Mutating a nanobody against the methyltransferase RlmB

The target is the 23S rRNA (guanosine-2'-O-)-methyltransferase RlmB: MSEQIYGIHAVNSILTHSPERLIEVFVLKGREDKRLQPLLNELYSLGIGVQFVNRQTLDKKADGEVHQGVIARVQAAKELNENDLDEILANKQNPLLLVLDGVTDPHNLGACLRTADAAGAVAVIVPKDKSAQLTSIARKVACGAAETVPLIRVTNLSRTLRDLQQNHNIWVVGTAGEATETIYQSKLTGPLALVMGAEGEGMRRLTREHCDQLISIPMAGSVSSLNVSVATGVCLFEIVRQRLGS

The starting binder is this nanobody: QVQLVESGGGLVQAGGSLRLSCAASGFTYDIRNMAWFRRAPGKEREFVAAIGYPPETTYYTDSVKGRFTISRDHAKNTVSLQMNSLRPEDTAVYYCARLKYWDSKFTEELVDYWGQGTRVTVSA

Computed backbone of the complex, before any changes:
């Protein structure tokens, strides 16, 4: 099974992490772009076939996606599931994971993947049901992070959280408006999975019941919640701050 | 079924020490957030100490800080409260409790399972 990826960052991410997945690369003919030259040099050094095409052809292949003059056809990555957790967590002393429950918008998934990569999360876990797919929109927003951060799709999120707790000694922290302890009052420096729920409705009841701790983001104005990708950024980077300043 | 059993209560002189223990059984999953509460004669039940997972996460009410130590033995699935420098005002029935989740206010609304209690009497 193959798939297309678009743009310089996404193709560079494949070249760096999974170059064996590259089948062929389409590059805009006649264009000299400083950002493209290092990419072309690496492709040539690896012996990967490059086809130079006109803009009309590239635009048609992209079907409305922004491509920056480059599209790659890649072998599709194997979908990761709960059975891959042991290997991903192996030899990790202080892992940080992101768990998304009920995030159905591909734009939010992509933003959360980007943020998780930037924060050093070792994986992002989502349930198979009621979750955004890793679409071209999600990959574009992720800015290459979809190719570097393991995205694990699980059949039963509650069972997976229990496994993290029991077999991997990971503290499960959820966000909830009813929590009286704010993230800034909480100690979040150990092995940790951060659980973010859908906007407005939050986490499903069973997911909440499997959290070891609930925290809130303090709100000063009239709104009671943030966009999930923004809230993820606030939470992950407070965790990063605590881990750096321990 | 689900059961929390306290032990180690008794009569002790002021300045003395006692160690309370709470054995947990019948739970499907490990107990990760545990607490001790106490009820003095004629008073409402109040929070004493909590321990969360990872084990280094502890919290104490102000009146017992420095005197009481909560600890956990994962192998035995037990939680203990070491009570030193006991005072007559520590006289109470002490209850082991499982918390639904960690929240620094530690109110009874967080508790989903209670033990039967063990009596501690501190004489002058």
């Amino acid at each position: 099974m193959s798939e297309q990826i678009y743009g310089i960052h996404a193709v560079n991410s494949i070249l760096t992490h999974s170059p064996e997945r590259l089948i062929e690369v389409f590059v805009l003919k006649g264009r000299e772009d400083k950002r493209l030259q290092p990419l072309l040099n690496e492709l040539y050094s690896l012996g990967i076939g490059v086809q130079f095409v006109n803009r009309q052809t590239l635009d048609k292949k992209a079907d409305g996606e922004v491509h920056q003059g480059v599209i790659a056809r890649v072998q599709a990555a194997k979908e990761l599931n709960e059975n891959d957790l042991d290997e991903i967590l192996a030899n990790k002393q202080n892992p940080l994971l992101l768990v998304l429950d009920g995030v159905t918008d591909p734009h939010n998934l992509g933003a959360c993947l980007r943020t998780a990569d930037a924060a050093g999360a070792v994986a992002v876990i989502v349930p198979k049901d009621k979750s955004a797919q890793l679409t071209s929109i999600a990959r574009k927003v992720a800015c290459g992070a979809a190719e570097t951060v393991p995205l694990i799709r699980v059949t039963n999120l509650s069972r997976t959280l229990r496994d993290l707790q029991q077999n991997h000694n990971i503290w499960v922290v959820g966000t909830a408006g009813e929590a009286t302890e704010t993230i800034y009052q909480s100690k979040l420096t150990g092995p940790l999975a951060l659980v973010m729920g859908a906007e407005g409705e939050g986490m499903r009841r069973l997911t909440r019941e499997h959290c070891d701790q609930l925290i809130s983001i303090p709100m000063a104005g009239s709104v009671s919640s943030l966009n999930v990708s923004v809230a993820t950024g606030v939470c992950l980077f407070e965790i990063v701050r605590q881990r750096l300043g321990s | 079924q689900v059961q929390l059993v306290e032990s180690g209560g008794g009569l002790v002189q002021a300045g003395g020490s006692l160690r309370l223990s709470c054995a947990a059984s019948g739970f499907t999953y490990d107990i990760r957030n545990m607490a001790w509460f106490r009820r003095a004669p004629g008073k409402e039940r109040e929070f004493v100490a909590a321990i969360g997972y990872p084990p280094e996460t502890t919290y104490y009410t102000d009146s017992v800080k420095g005197r009481f130590t909560i600890s956990r033995d994962h192998a035995k699935n037990t939680v203990s409260l070491q009570m030193n420098s006991l005072r007559p005002e520590d006289t109470a029935v002490y209850y082991c409790a499982r918390l639904k989740y960690w929240d620094s206010k530690f109110t009874e609304e967080l508790v989903d399972y209670w033990g039967q209690g063990t009596r501690v009497t501190v004489s002058a």

The site on RlmB includes a helix bearing R162, Q165 and Q166, the nearby W171, a loop with T180 and E181, and the stretch from D212 to L214. The nanobody meets it with three loops, CDR1, CDR2 and CDR3. Numbering runs sequentially along each chain rather than following an antibody scheme. All structures and binding effects here come from a prediction model, with nothing measured in a lab.

Q: Round 1 tries Y53W in CDR2. The binder's Y53 hydrogen-bonds to the target's N169 and rests against both N169 and W171. What does a larger ring do?

A: Predicted binding is weaker, so the starting design remains the current lead. The variant cannot be placed reliably on RlmB. Tryptophan may be too bulky here, but there are no contacts to confirm that.

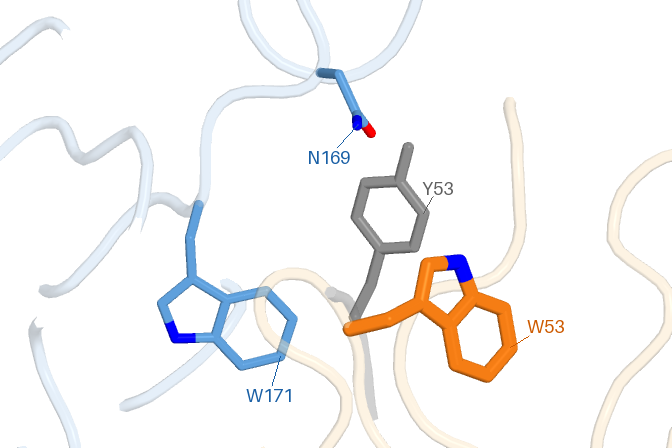
Y53W beside target N169 and W171, with the old side chain gray, the new one orange and target residues blue. Throughout, dashed lines are the polar contacts of just the one model drawn; the text goes by what most predictions agree on, which may be fewer bonds.

Q: The binder's S104, in CDR3, lies against the target's E181. How does S104R fare in round 2?

A: It is predicted to be tolerated, with about the same result, and is not kept. R104 stays against E181 and forms a salt bridge with it. Exposed charge pairs often add little, because both partners give up favorable contact with water.

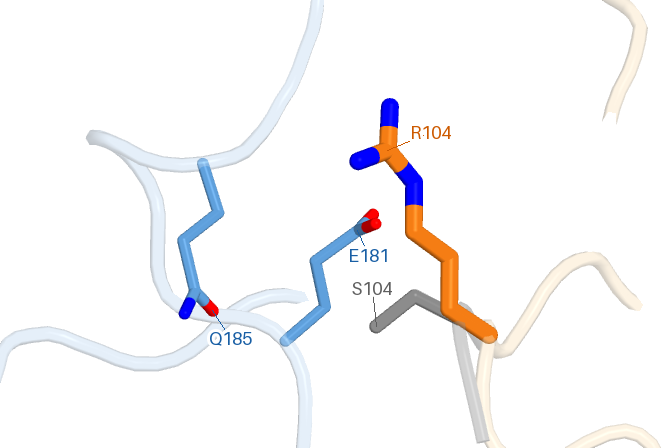
S104R with target E181 and Q185.

Q: Round 3 pairs T57L with S104A. The binder's T57, in CDR2, has no consistent partner, while S104 touches the target's E181. What happens?

A: The pair is predicted to be advantageous, and both mutations enter the current lead. L57 settles against the target's W171 and K187, and A104 still touches E181. Elsewhere, the binder's D30 meets Q166 and its W102 gains a hydrogen bond to E181. Leucine plausibly suits the tryptophan ring and lysine's hydrocarbon stem, though neither mutation can be credited alone.

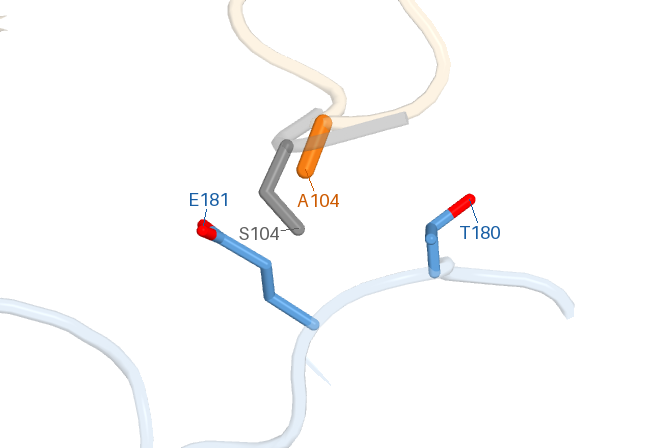
S104A with target T180 and E181.

Q: In CDR3, K105 leans on the target's T180. What comes of shortening it with K105A in round 4?

A: Predicted binding is stronger, and the mutation is carried forward. A105 still touches T180, so the contacts do not explain the gain. Perhaps the long, charged lysine carries a cost that alanine avoids.

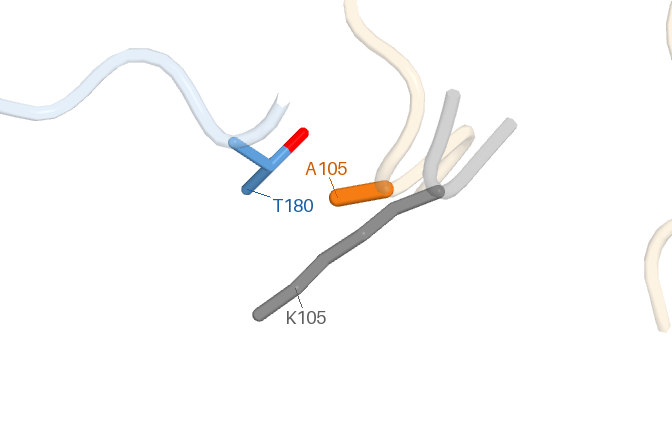
K105A with target T180.

Q: Round 5 combines Y29D and Y53W. The binder's Y29, in CDR1, lies against the target's R162 and Q166, while Y53 now only grazes W171. How does the pair do?

A: It is predicted to be damaging and is dropped. D29 forms a salt bridge with R162 and touches Q166, while W53 merely brushes N169 and W171. The binder's R32 loses contact with W171, and its Y101 with D212. Losing the broad ring at 29 may matter, but Y53W already does poorly alone, so the blame is uncertain.

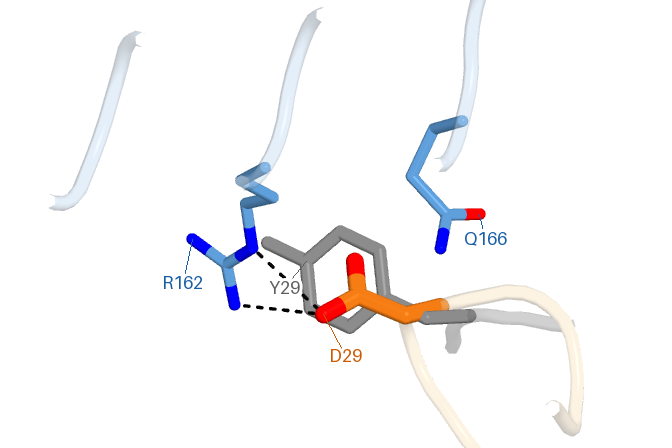
Y29D with target R162 and Q166.

Q: D30, in CDR1, hydrogen-bonds through its backbone to the target's Q166. What if round 6 removes its charge with D30N?

A: Predicted binding weakens, so D30 stays. N30 makes only glancing contact with Q166, and the binder's Y101 leaves D212. Since the lost bond comes from the backbone, aspartate may help indirectly by positioning the loop.

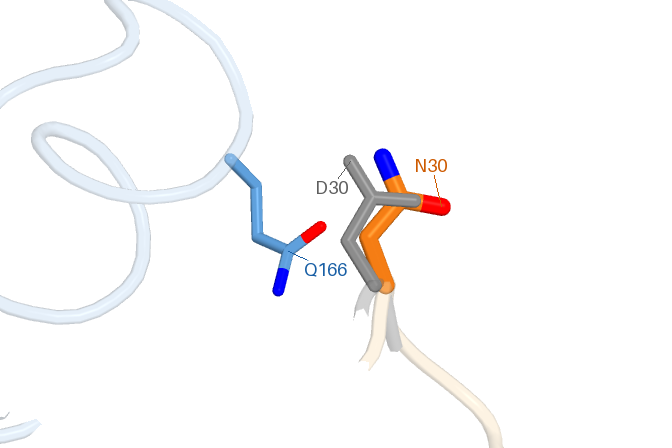
D30N with target Q166.

Q: Round 7 tries N33Y with L57D. N33, in CDR1, hydrogen-bonds to the backbone of the target's D212, and L57 sits against W171 and K187. What is the effect?

A: Predicted binding is far weaker, and neither mutation is kept. No dependable bound arrangement emerges. Tyrosine could crowd a close polar contact, and aspartate could be a poor partner for the W171 ring, but their effects cannot be separated.

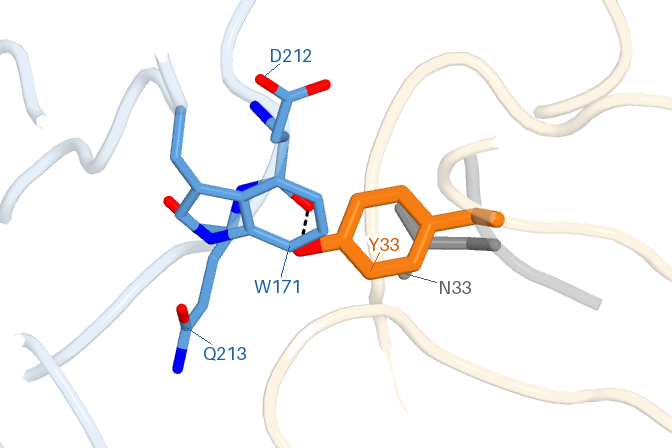
N33Y with target W171, D212 and Q213.

Q: Y101, in CDR3, touches the target's D212 and L214. Does Y101W change things in round 8?

A: The prediction is essentially unchanged, and the current lead keeps its tyrosine. W101 retains L214 and trades D212 for the target's R208 and E209. There seems to be room for either aromatic ring.

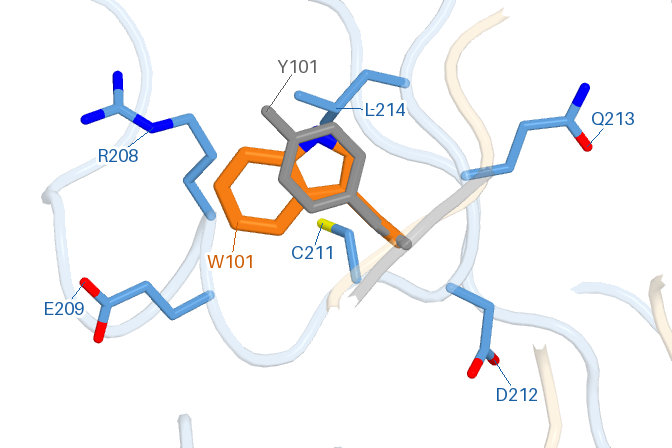
Y101W with target R208, E209 and C211 through L214.

Q: P55, in CDR2, rests on the target's W171. How does round 9's P55V compare?

A: The swap is predicted to be damaging, and proline stays. V55 also touches W171, so the contacts offer no explanation. Proline's restricted backbone may help hold the loop's shape.

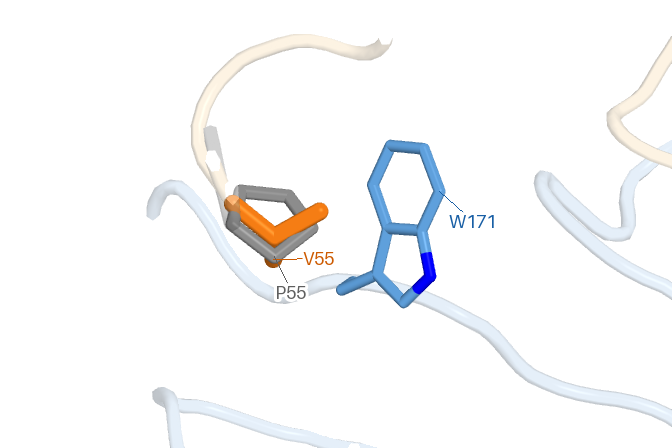
P55V with target W171.

Q: Round 10 makes R32N in CDR1. R32 hydrogen-bonds to the target's backbone at Q165 and I170, lies against Q165, W171 and D212, and forms a salt bridge with D212. What does asparagine do here?

A: Predicted binding is much weaker, and the mutation is set aside. The model finds no trustworthy placement. Asparagine can donate hydrogen bonds, but it is neutral and probably too short to span these partners.

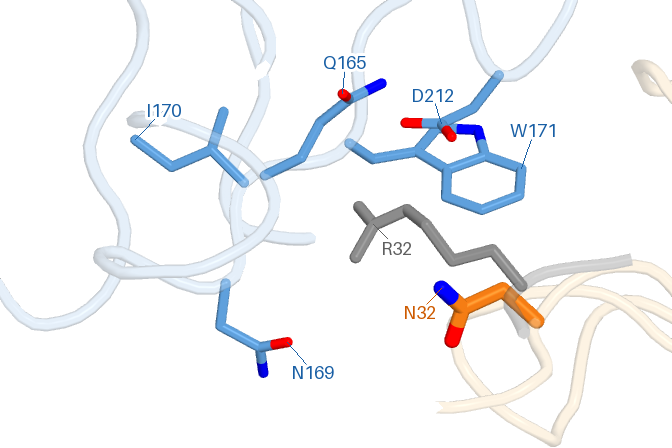
R32N overlaid on the current lead's pose, with target Q165, N169, I170, W171 and D212.

Q: Round 11 tries R32H at the same arginine, which links the target's Q165, I170, W171 and D212. How does a polar ring fare?

A: It is predicted to be highly damaging, leaving the current lead as it is. Again the complex is too uncertain to interpret. Histidine is shorter and mostly uncharged at neutral pH, so it likely cannot reproduce arginine's bonds.

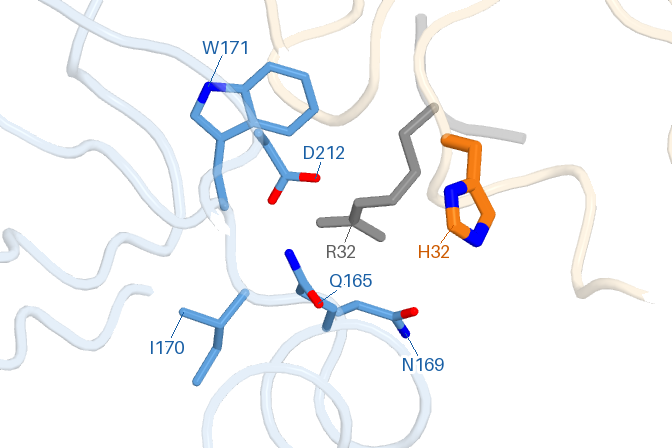
R32H with target Q165, N169, I170, W171 and D212.

Q: Round 12 returns to the binder's D30 and its backbone hydrogen bond to the target's Q166. What does the nonpolar D30L bring?

A: Predicted binding is far weaker, and leucine is not adopted. L30 loses the Q166 bond and only skims the target's N169. Together with D30N, this suggests that the position prefers a polar side chain, ideally a negative one.

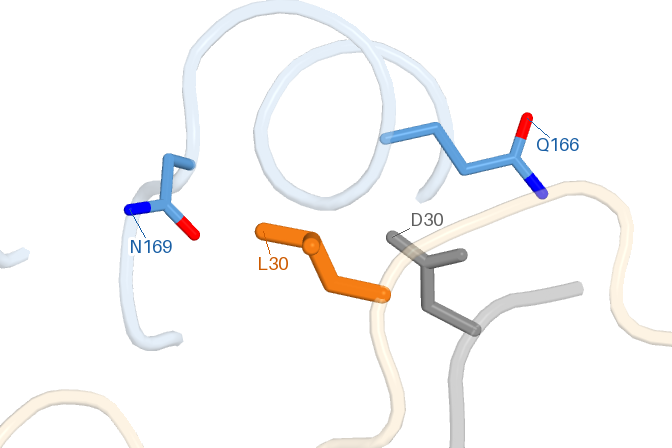
D30L with target Q166 and N169.

Q: In round 13, R32A puts a methyl group in place of the side chain that meets the target's Q165, I170, W171 and D212. What follows?

A: The mutation is predicted to be severely damaging, so R32 remains. No credible binding position is found. Three different replacements now fare alike, which points to a need for arginine's combination of reach, charge and hydrogen-bond donors.

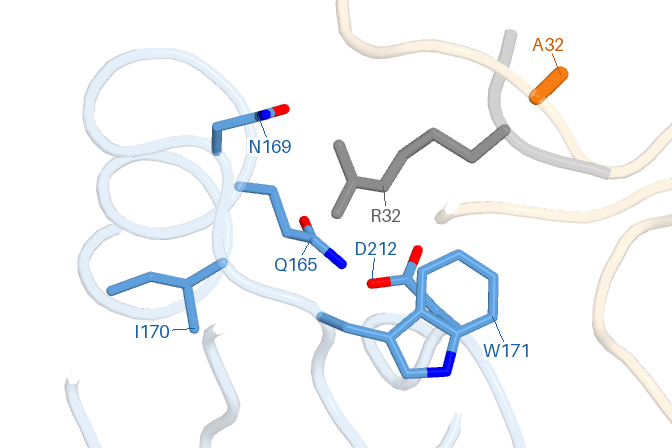
R32A overlaid on the current lead's pose, with target Q165, N169, I170, W171 and D212.

Q: The binder's A104 touches the target's E181 and hydrogen-bonds through its backbone to T180. What does A104R do in round 14?

A: It is predicted to be advantageous and joins the current lead. R104 lies along E181 and Q185, without the T180 bond or a salt bridge. The binder's D103 gains contact with A179 and T180 and a hydrogen bond to the backbone of E181, while Y101 loses D212. The gain may come from a better-seated CDR3. Arginine makes little difference in round 2, but there it replaces serine in a binder that still has T57 and K105, so context may matter.

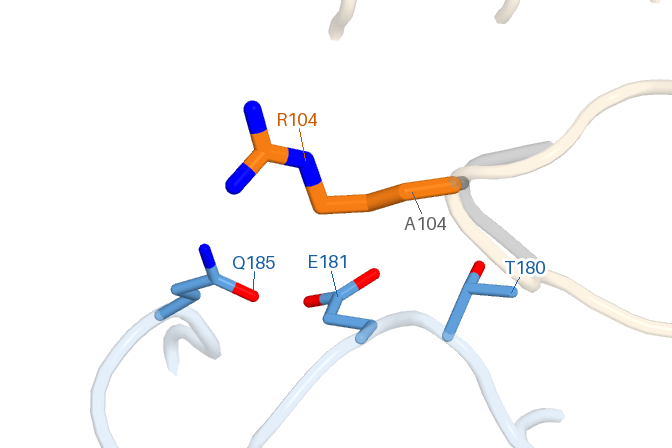
A104R with target T180, E181 and Q185.

The best design overall is the one from round 14. It differs from the start by T57L, S104R and K105A, and its predicted binding is far stronger, with a confidently modelled interface.

Its sequence is: QVQLVESGGGLVQAGGSLRLSCAASGFTYDIRNMAWFRRAPGKEREFVAAIGYPPELTYYTDSVKGRFTISRDHAKNTVSLQMNSLRPEDTAVYYCARLKYWDRAFTEELVDYWGQGTRVTVSA

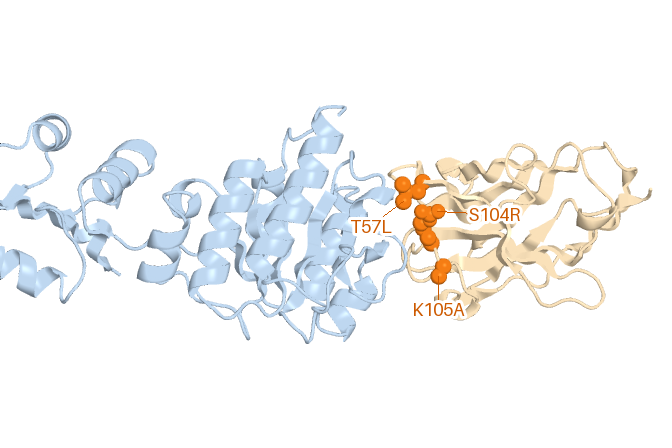
The whole final complex, with the target pale blue, the binder pale orange and side chains that differ from the start as orange spheres.

What RlmB wants from a binder, according to these predictions, begins in CDR1. They favor arginine at 32, pairing with the target's D212 and bonding to the backbone of Q165 and I170, and aspartate at 30 beside Q166. The binder's Y29 covers R162 and Q166, and its N33 bonds to the D212 backbone, although both are tested only in paired mutations.

In CDR2, the predictions favor compact nonpolar side chains around the target's W171, supplied by P54, P55 and L57, with the case for leucine also resting on paired mutations. In CDR3, tyrosine or tryptophan at 101 can cover the target's L214. The unmutated W102 pairs backbone to backbone with D212 and L214, and D103 bonds to T180 and E181. Next to them, the favored combination is arginine at 104 with alanine at 105.

The predictions argue most strongly against shortening R32, placing leucine at 30, or combining N33Y with L57D. They also disfavor asparagine at 30, tryptophan at 53 and valine at 55, and they give no reason to choose a mutation for a new salt bridge alone.